# A minibinder against Staphylococcus NorQ

The starting design was a 70-residue minibinder modelled with one strand slotted into a sheet of its target, the Staphylococcus nitric oxide reductase activation protein NorQ. All structures and binding outcomes here came from computation, not experiment.

Target sequence: MSFVDGPVIKAMKEGHILYIDEINMAKPETLPVLNGVLDYRRQITNPYTGEVIKAVPGFNVIAAINEGYVGTLPMNEALKNRFVVIHVDYIDGDILKNVIKEQSLLQDDKQIEQIIKFNEDLRTMSKQGQISEEAASIRALLDLCDLITVMPVERAIKRTIIDKLEDEREQQAIYNAVELNF

Starting design: SIIEIIAKSTAKENGFNSEEDFKFVFSILKVIEKVKGKKKDLSSLNDPKETFLVDKSFIESLGLSSFFNQ

Here is the predicted structure of the unmutated complex.
Amino acid sequence: MSFVDGPVIKAMKEGHILYIDEINMAKPETLPVLNGVLDYRRQITNPYTGEVIKAVPGFNVIAAINEGYVGTLPMNEALKNRFVVIHVDYIDGDILKNVIKEQSLLQDDKQIEQIIKFNEDLRTMSKQGQISEEAASIRALLDLCDLITVMPVERAIKRTIIDKLEDEREQQAIYNAVELNF
Amino acid sequence: SIIEIIAKSTAKENGFNSEEDFKFVFSILKVIEKVKGKKKDLSSLNDPKETFLVDKSFIESLGLSSFFNQ
Repeated sequence: MSFVDGPVIKAMKEGHILYIDEINMAKPETLPVLNGVLDYRRQITNPYTGEVIKAVPGFNVIAAINEGYVGTLPMNEALKNRFVVIHVDYIDGDILKNVIKEQSLLQDDKQIEQIIKFNEDLRTMSKQGQISEEAASIRALLDLCDLITVMPVERAIKRTIIDKLEDEREQQAIYNAVELNF
Repeated sequence: SIIEIIAKSTAKENGFNSEEDFKFVFSILKVIEKVKGKKKDLSSLNDPKETFLVDKSFIESLGLSSFFNQ
């Protein structure tokens, strides 16, 4: 089995920004490598050959931690001193309403609230695996908001969301959500 | 922009209150969007809150270290 994390080694050798998604879900066999990368010395040792690989200047790490898993990655003093923690708030309610008003043609509060509720249903369906994330994206939502100002909502949803999907089962699920919200 | 709105909300959540703090958060979020390797904007952050660890040396390379070196 080849040495794991070729992208990690490449970033270290080339001085790139390494992005680590869901760092708290790393498999136990990869944790020693991650600890070496996160260590202030910025080096890892190949466990099979003993080769030490040191990061060149410009190598930096950005890591993402999913909510609910923070306690599985120990944040010792060295890590706290190396990294800034940024909590990113998700877009909901009032923030999403502001995004719609600033980035789309739709200004009617009643319609905006209906569209937000519909989008929330699509997000839930996407998390449950019923539809693709694309259907619940902010871009699709903003496109829908533009078109609803000039055509019926059902047609606007078809053009911005349903027609972009190939799976007939996903399309039908969205039609059902339309019936429940409109 | 969408990133500006998210940056404002994020700055408030992290206790950052100045125009410089907003610019810092905005810059970091733009980098995160780029390094996720996607053309998608931060709309993929519509799910529950995410927490990011950002290397201080990278922040320094952006000329923003004054916020954290005291």

The binder's strand, Glu50 to Asp55, formed backbone hydrogen bonds with target Val61, Ala63 and Ile65 on one side and Val84, Ile86 and Val88 on the other. Its first helix lay against target Ile91, Val99 and Leu142, and its second against target Ile17, Tyr19, Ile62 and Ile86. Each step was compared with the reference, the best design up to that point.

## Step 1: aspartate 55 to glutamine

Binder Asp55 formed salt bridges with target Arg42 and Arg82 and hydrogen-bonded to the backbone of Val61. With glutamine, the design ranked about the same and was not kept. The salt bridges disappeared, but the bonds to Val61 survived, suggesting that a neutral polar side chain could serve here.

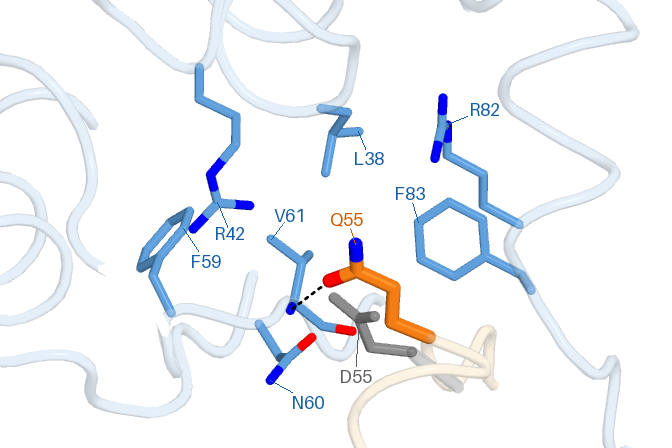
Aspartate 55 to glutamine near target Arg42, Val61 and Arg82, with the old side chain gray, the new one orange and target residues blue. Dashes in these pictures mark polar contacts in a single prediction; the discussion ignores those that don't recur across predictions.

## Step 2: lysine 56 to glutamine

Binder Lys56 lay along target Asn81 to Val84 and hydrogen-bonded to the backbone of Asn81 and Arg82. The substitution left the predicted binding essentially unchanged, and the reference stayed. Gln56 only grazed target Arg82, so the lysine's contacts were apparently dispensable or offset elsewhere.

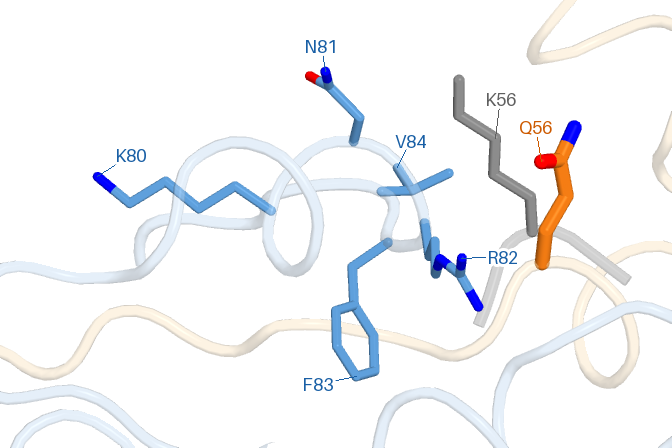
Lysine 56 to glutamine beside target Lys80 to Val84.

## Step 3: serine 9 to phenylalanine

Binder Ser9, in the first helix, only brushed target Ile95. The variant scored level with the reference and was set aside. Phe9 reached target Tyr90, Ile91 and Ile95, a reasonable hydrophobic match, but the loss of binder Asp55's salt bridge to target Arg82 may have cancelled any benefit.

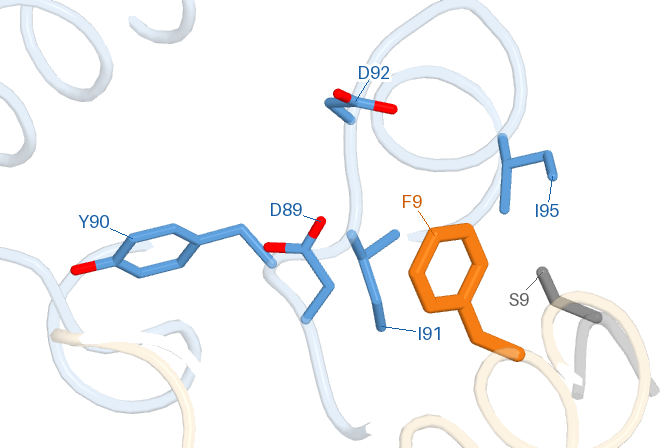
Serine 9 to phenylalanine near target Tyr90, Ile91 and Ile95.

## Step 4: glutamate 60 to lysine

Binder Glu60, in the third helix, had no lasting contact with the target. Reversing its charge brought neither a predicted gain nor a loss, and the reference stood. Lys60 also stayed clear, which probably explained the indifference.

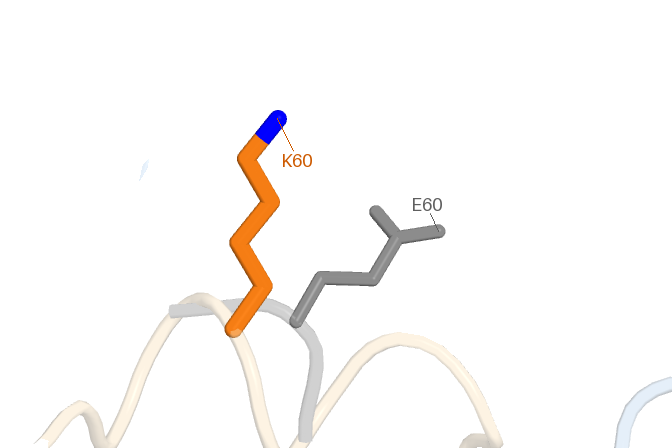
Glutamate 60 to lysine, with the old binder laid onto the new pose and no target residue close enough to draw.

## Step 5: phenylalanine 68 to valine

Binder Phe68, near the chain's end, rested against target Val84. The modelled interface held steady with valine, which was not adopted. The smaller side chain scarcely reached Val84, implying that this contact contributed little.

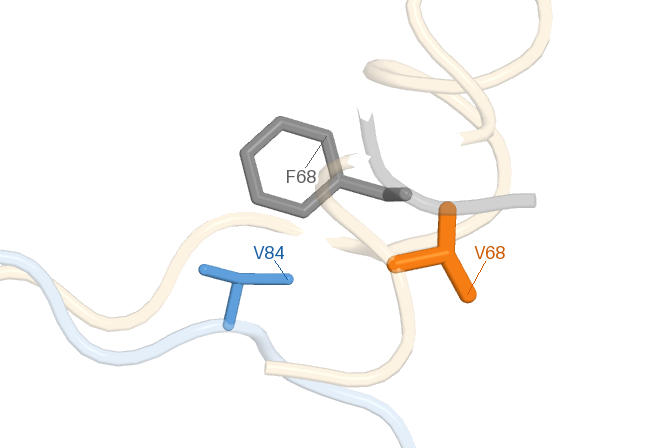
Phenylalanine 68 to valine beside target Val84.

## Step 6: phenylalanine 58 to glutamate

Binder Phe58, in the third helix, leaned on target Ile17 and Asn60. The variant ranked alongside the reference without replacing it. Glu58 only skimmed target Arg42 and Asn60, while binder Leu62 took up contact with Ile17 and Asn60, perhaps compensating for the missing ring.

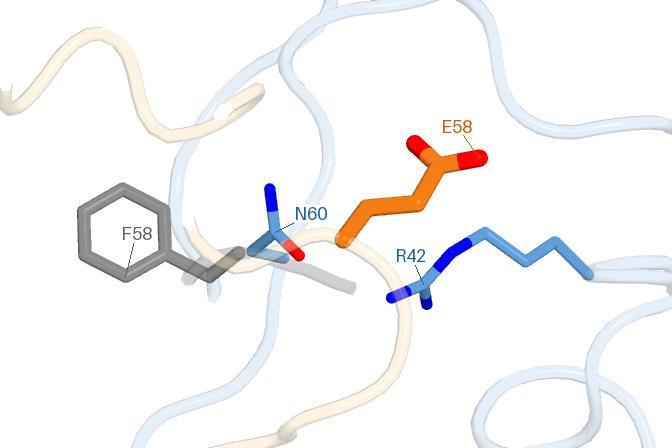
Phenylalanine 58 to glutamate near target Arg42 and Asn60, with the old binder laid onto the new pose.

## Step 7: aspartate 55 to isoleucine

Binder Asp55 ended the strand, between target Val61 and Phe83 and paired with Arg42 and Arg82. Isoleucine caused a large predicted loss and was rejected. The binder could no longer be placed reliably on the target. Since glutamine had been tolerated, lost charge alone was an unlikely cause; a branched, nonpolar side chain probably fitted this polar site poorly.

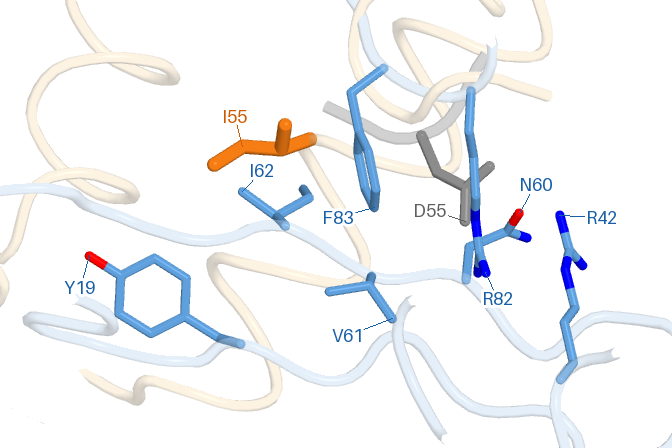
Aspartate 55 to isoleucine near target Arg42, Val61 and Arg82, with the variant laid onto the earlier design's pose.

## Step 8: proline 48 to leucine

Binder Pro48, in the loop before the strand, made only glancing contact with target Glu67, Tyr90 and Lys127. The modelled interface improved, and the variant became the reference. Leu48 settled against target Val88. That hydrophobic contact may have helped, as may the freer backbone left by removing proline.

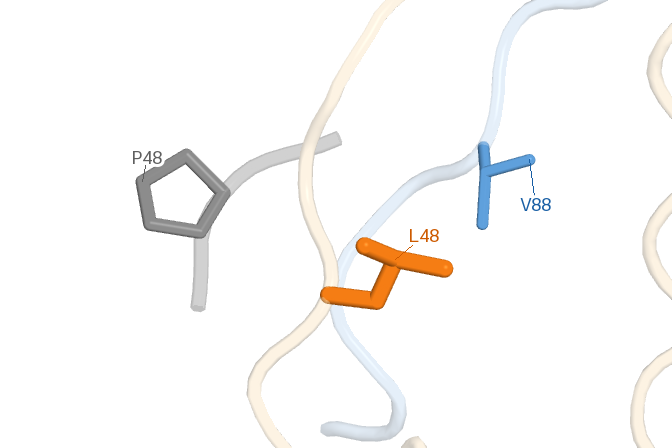
Proline 48 to leucine beside target Val88, with the old binder laid onto the new pose.

## Step 9: asparagine 46 to phenylalanine and glutamate 50 to isoleucine

Binder Asn46 hydrogen-bonded to the backbone of target Ala136 and touched Ile138. Binder Glu50 paired its backbone with target Val88, but sat near the like-charged Asp21. Together the substitutions scored on a par with the reference and were dropped. Phe46 met target Ile91, Val99 and Ile138, and Ile50 kept the backbone pairing without the repulsion. However, binder Leu48 left target Val88, so gains and losses may have balanced.

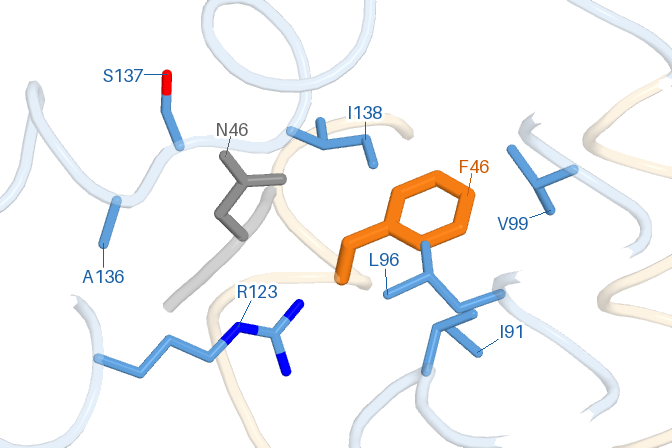
Asparagine 46 to phenylalanine near target Ile91, Val99, Arg123 and Ile138.

## Step 10: phenylalanine 24 to tyrosine

Binder Phe24, in the second helix, covered target Val84 and Ile86. With tyrosine the design ranked worse, so phenylalanine stayed. Tyr24 retained only the Ile86 contact, and its hydroxyl was probably unwelcome on this nonpolar surface.

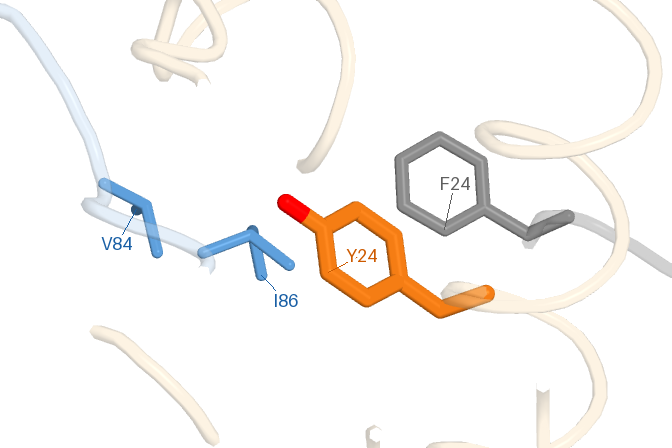
Phenylalanine 24 to tyrosine beside target Val84 and Ile86.

## Step 11: serine 1 to tyrosine and valine 54 to isoleucine

Binder Ser1 had no persistent target contact. Binder Val54 sat against target Ile62 and Ile86, its backbone bonded to Val84. The pair scored far below the reference and was discarded. No dependable binding pose emerged. Crowding at position 54, within the shared sheet, was a plausible cause, but neither substitution was tested alone.

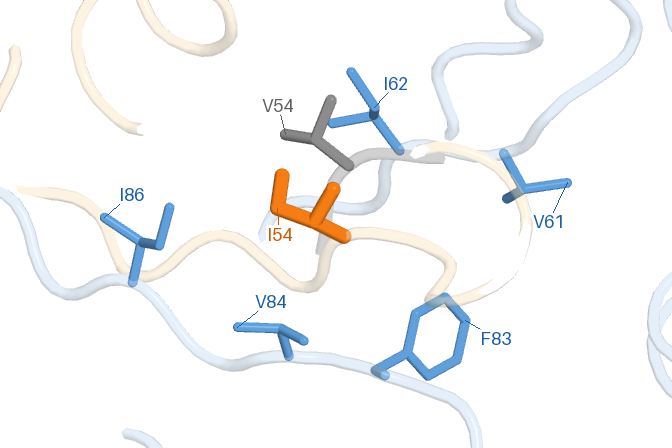
Valine 54 to isoleucine among target Ile62, Val84 and Ile86.

## Step 12: serine 9 to asparagine

Binder Ser9 still lay at the fringe of target Ile95. Asparagine made no appreciable difference to the ranking and was not retained. Asn9 touched Ile95 more fully, but, as with phenylalanine, extra contact here seemed to count for little overall.

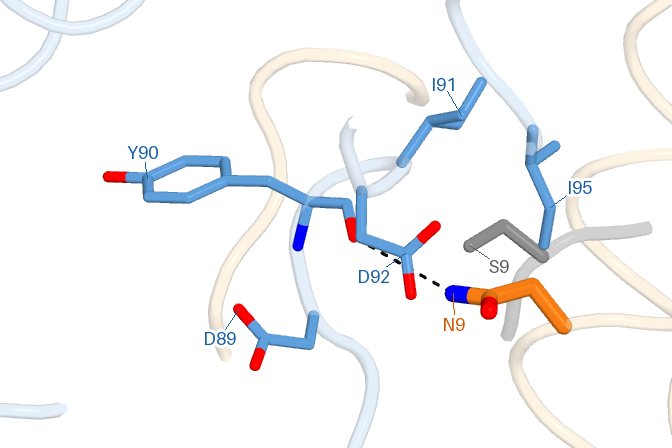
Serine 9 to asparagine near target Ile91 and Ile95.

## Step 13: aspartate 41 to asparagine and asparagine 46 to glutamine

Binder Asp41, in a loop, made no steady contact, while binder Asn46 engaged the backbone of target Ala136 and lay beside Ile138. The result was a large predicted gain, and both substitutions entered the reference. Asn41 remained out of contact. Gln46 lay against target Arg123, Ser137 and Ile138 and hydrogen-bonded to the Ile138 backbone. Binder Ile5 also shifted from target Val99 to Ile138, Arg139 and Leu142. Glutamine's longer reach may have helped seat this region, although the removed charge at position 41 could also have mattered.

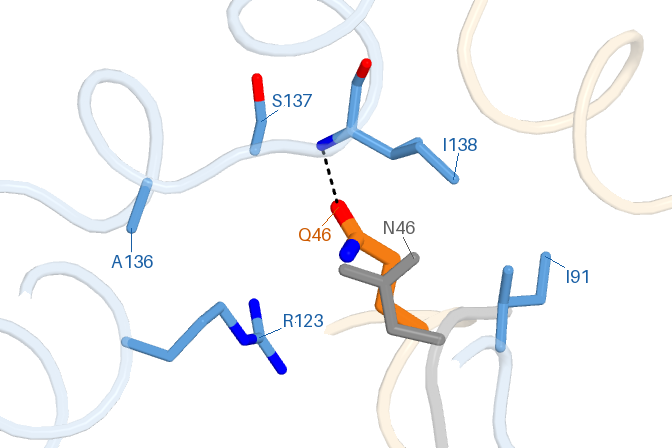
Asparagine 46 to glutamine near target Arg123, Ala136, Ser137 and Ile138.

## Step 14: aspartate 47 to glutamate and phenylalanine 52 to tryptophan

Binder Asp47 formed a salt bridge with target Arg123. Binder Phe52, in the strand, nestled among target Tyr19, Ala64 and Val88. The modelled interface deteriorated, and neither substitution was kept. Glu47 preserved the salt bridge, while Trp52 traded Tyr19 and Ala64 for target Ile86, and binder Gln46 lost touch with Arg123. The larger ring may have fitted badly, though the glutamate could have shared the blame.

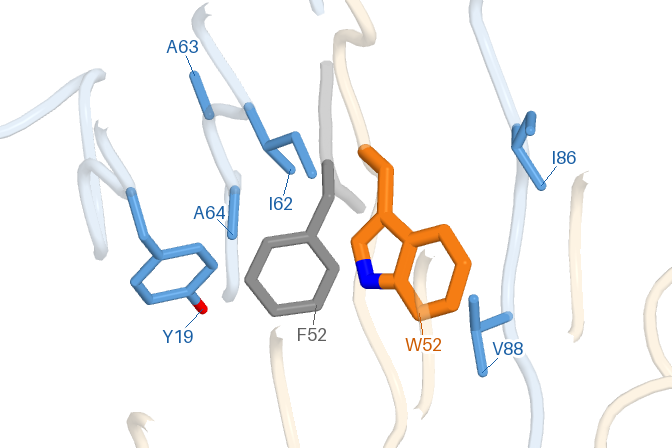
Phenylalanine 52 to tryptophan among target Tyr19, Ala64, Ile86 and Val88.

## Step 15: valine 35 to leucine

Binder Val35, in the second helix, rested on target Tyr19. Leucine scored below the reference and was not adopted. It still touched Tyr19, but binder Val31 lost contact with target Ile62, hinting that the longer side chain nudged the helix away.

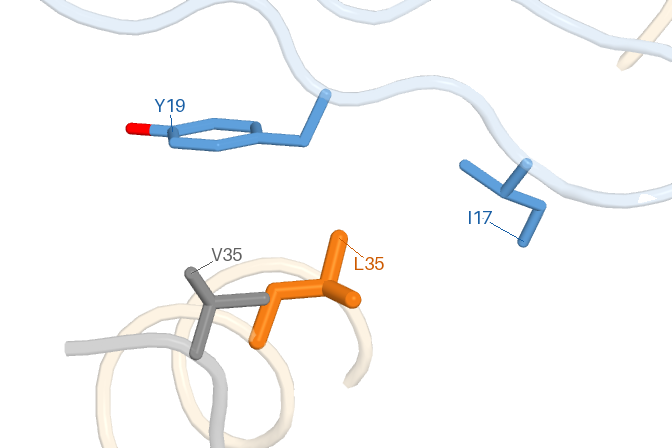
Valine 35 to leucine beside target Ile17 and Tyr19.

## The final design

The best design came from step 13 and carried proline 48 to leucine, aspartate 41 to asparagine and asparagine 46 to glutamine. It ranked far better than the start, with a confidently predicted interface.

Final design: SIIEIIAKSTAKENGFNSEEDFKFVFSILKVIEKVKGKKKNLSSLQDLKETFLVDKSFIESLGLSSFFNQ

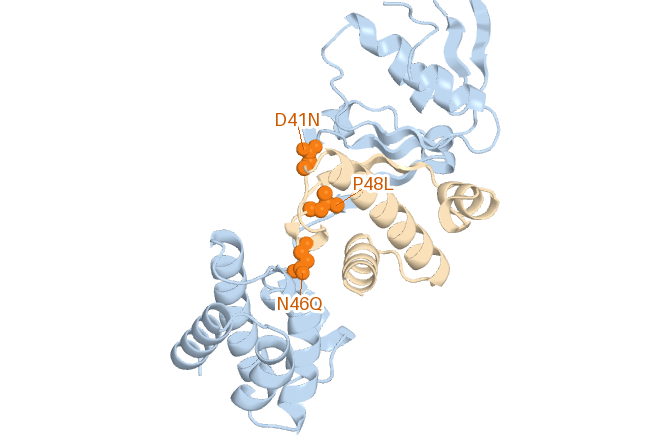
The final complex, with the target pale blue, the binder pale orange and side chains that differ from the start as orange spheres.

## What the target wants from a binder

The predictions favored a binder strand at positions 50 to 55, hydrogen-bonded between target Val61 to Ile65 and Val84 to Val88. Binder position 55, near target Arg42 and Arg82, called for a polar side chain: aspartate or glutamine served, while isoleucine did not. Phe52 and Val54 were best left alone, although larger residues there were tried only alongside other substitutions.

Over the sheet, the models preferred closely fitted hydrophobic residues: binder Phe24 on target Val84 and Ile86, and binder Val35 on target Tyr19. An added hydroxyl at 24 and extra length at 35 were changes to avoid.

The predicted gains came from the loop before the strand. There the models favored binder Leu48 against target Val88, and binder Gln46 reaching target Arg123 and Ile138, in combination with Asn41. The substitutions tried at binder positions 9, 56, 58, 60 and 68 changed little, so additional contacts alone were no guarantee of better predicted binding.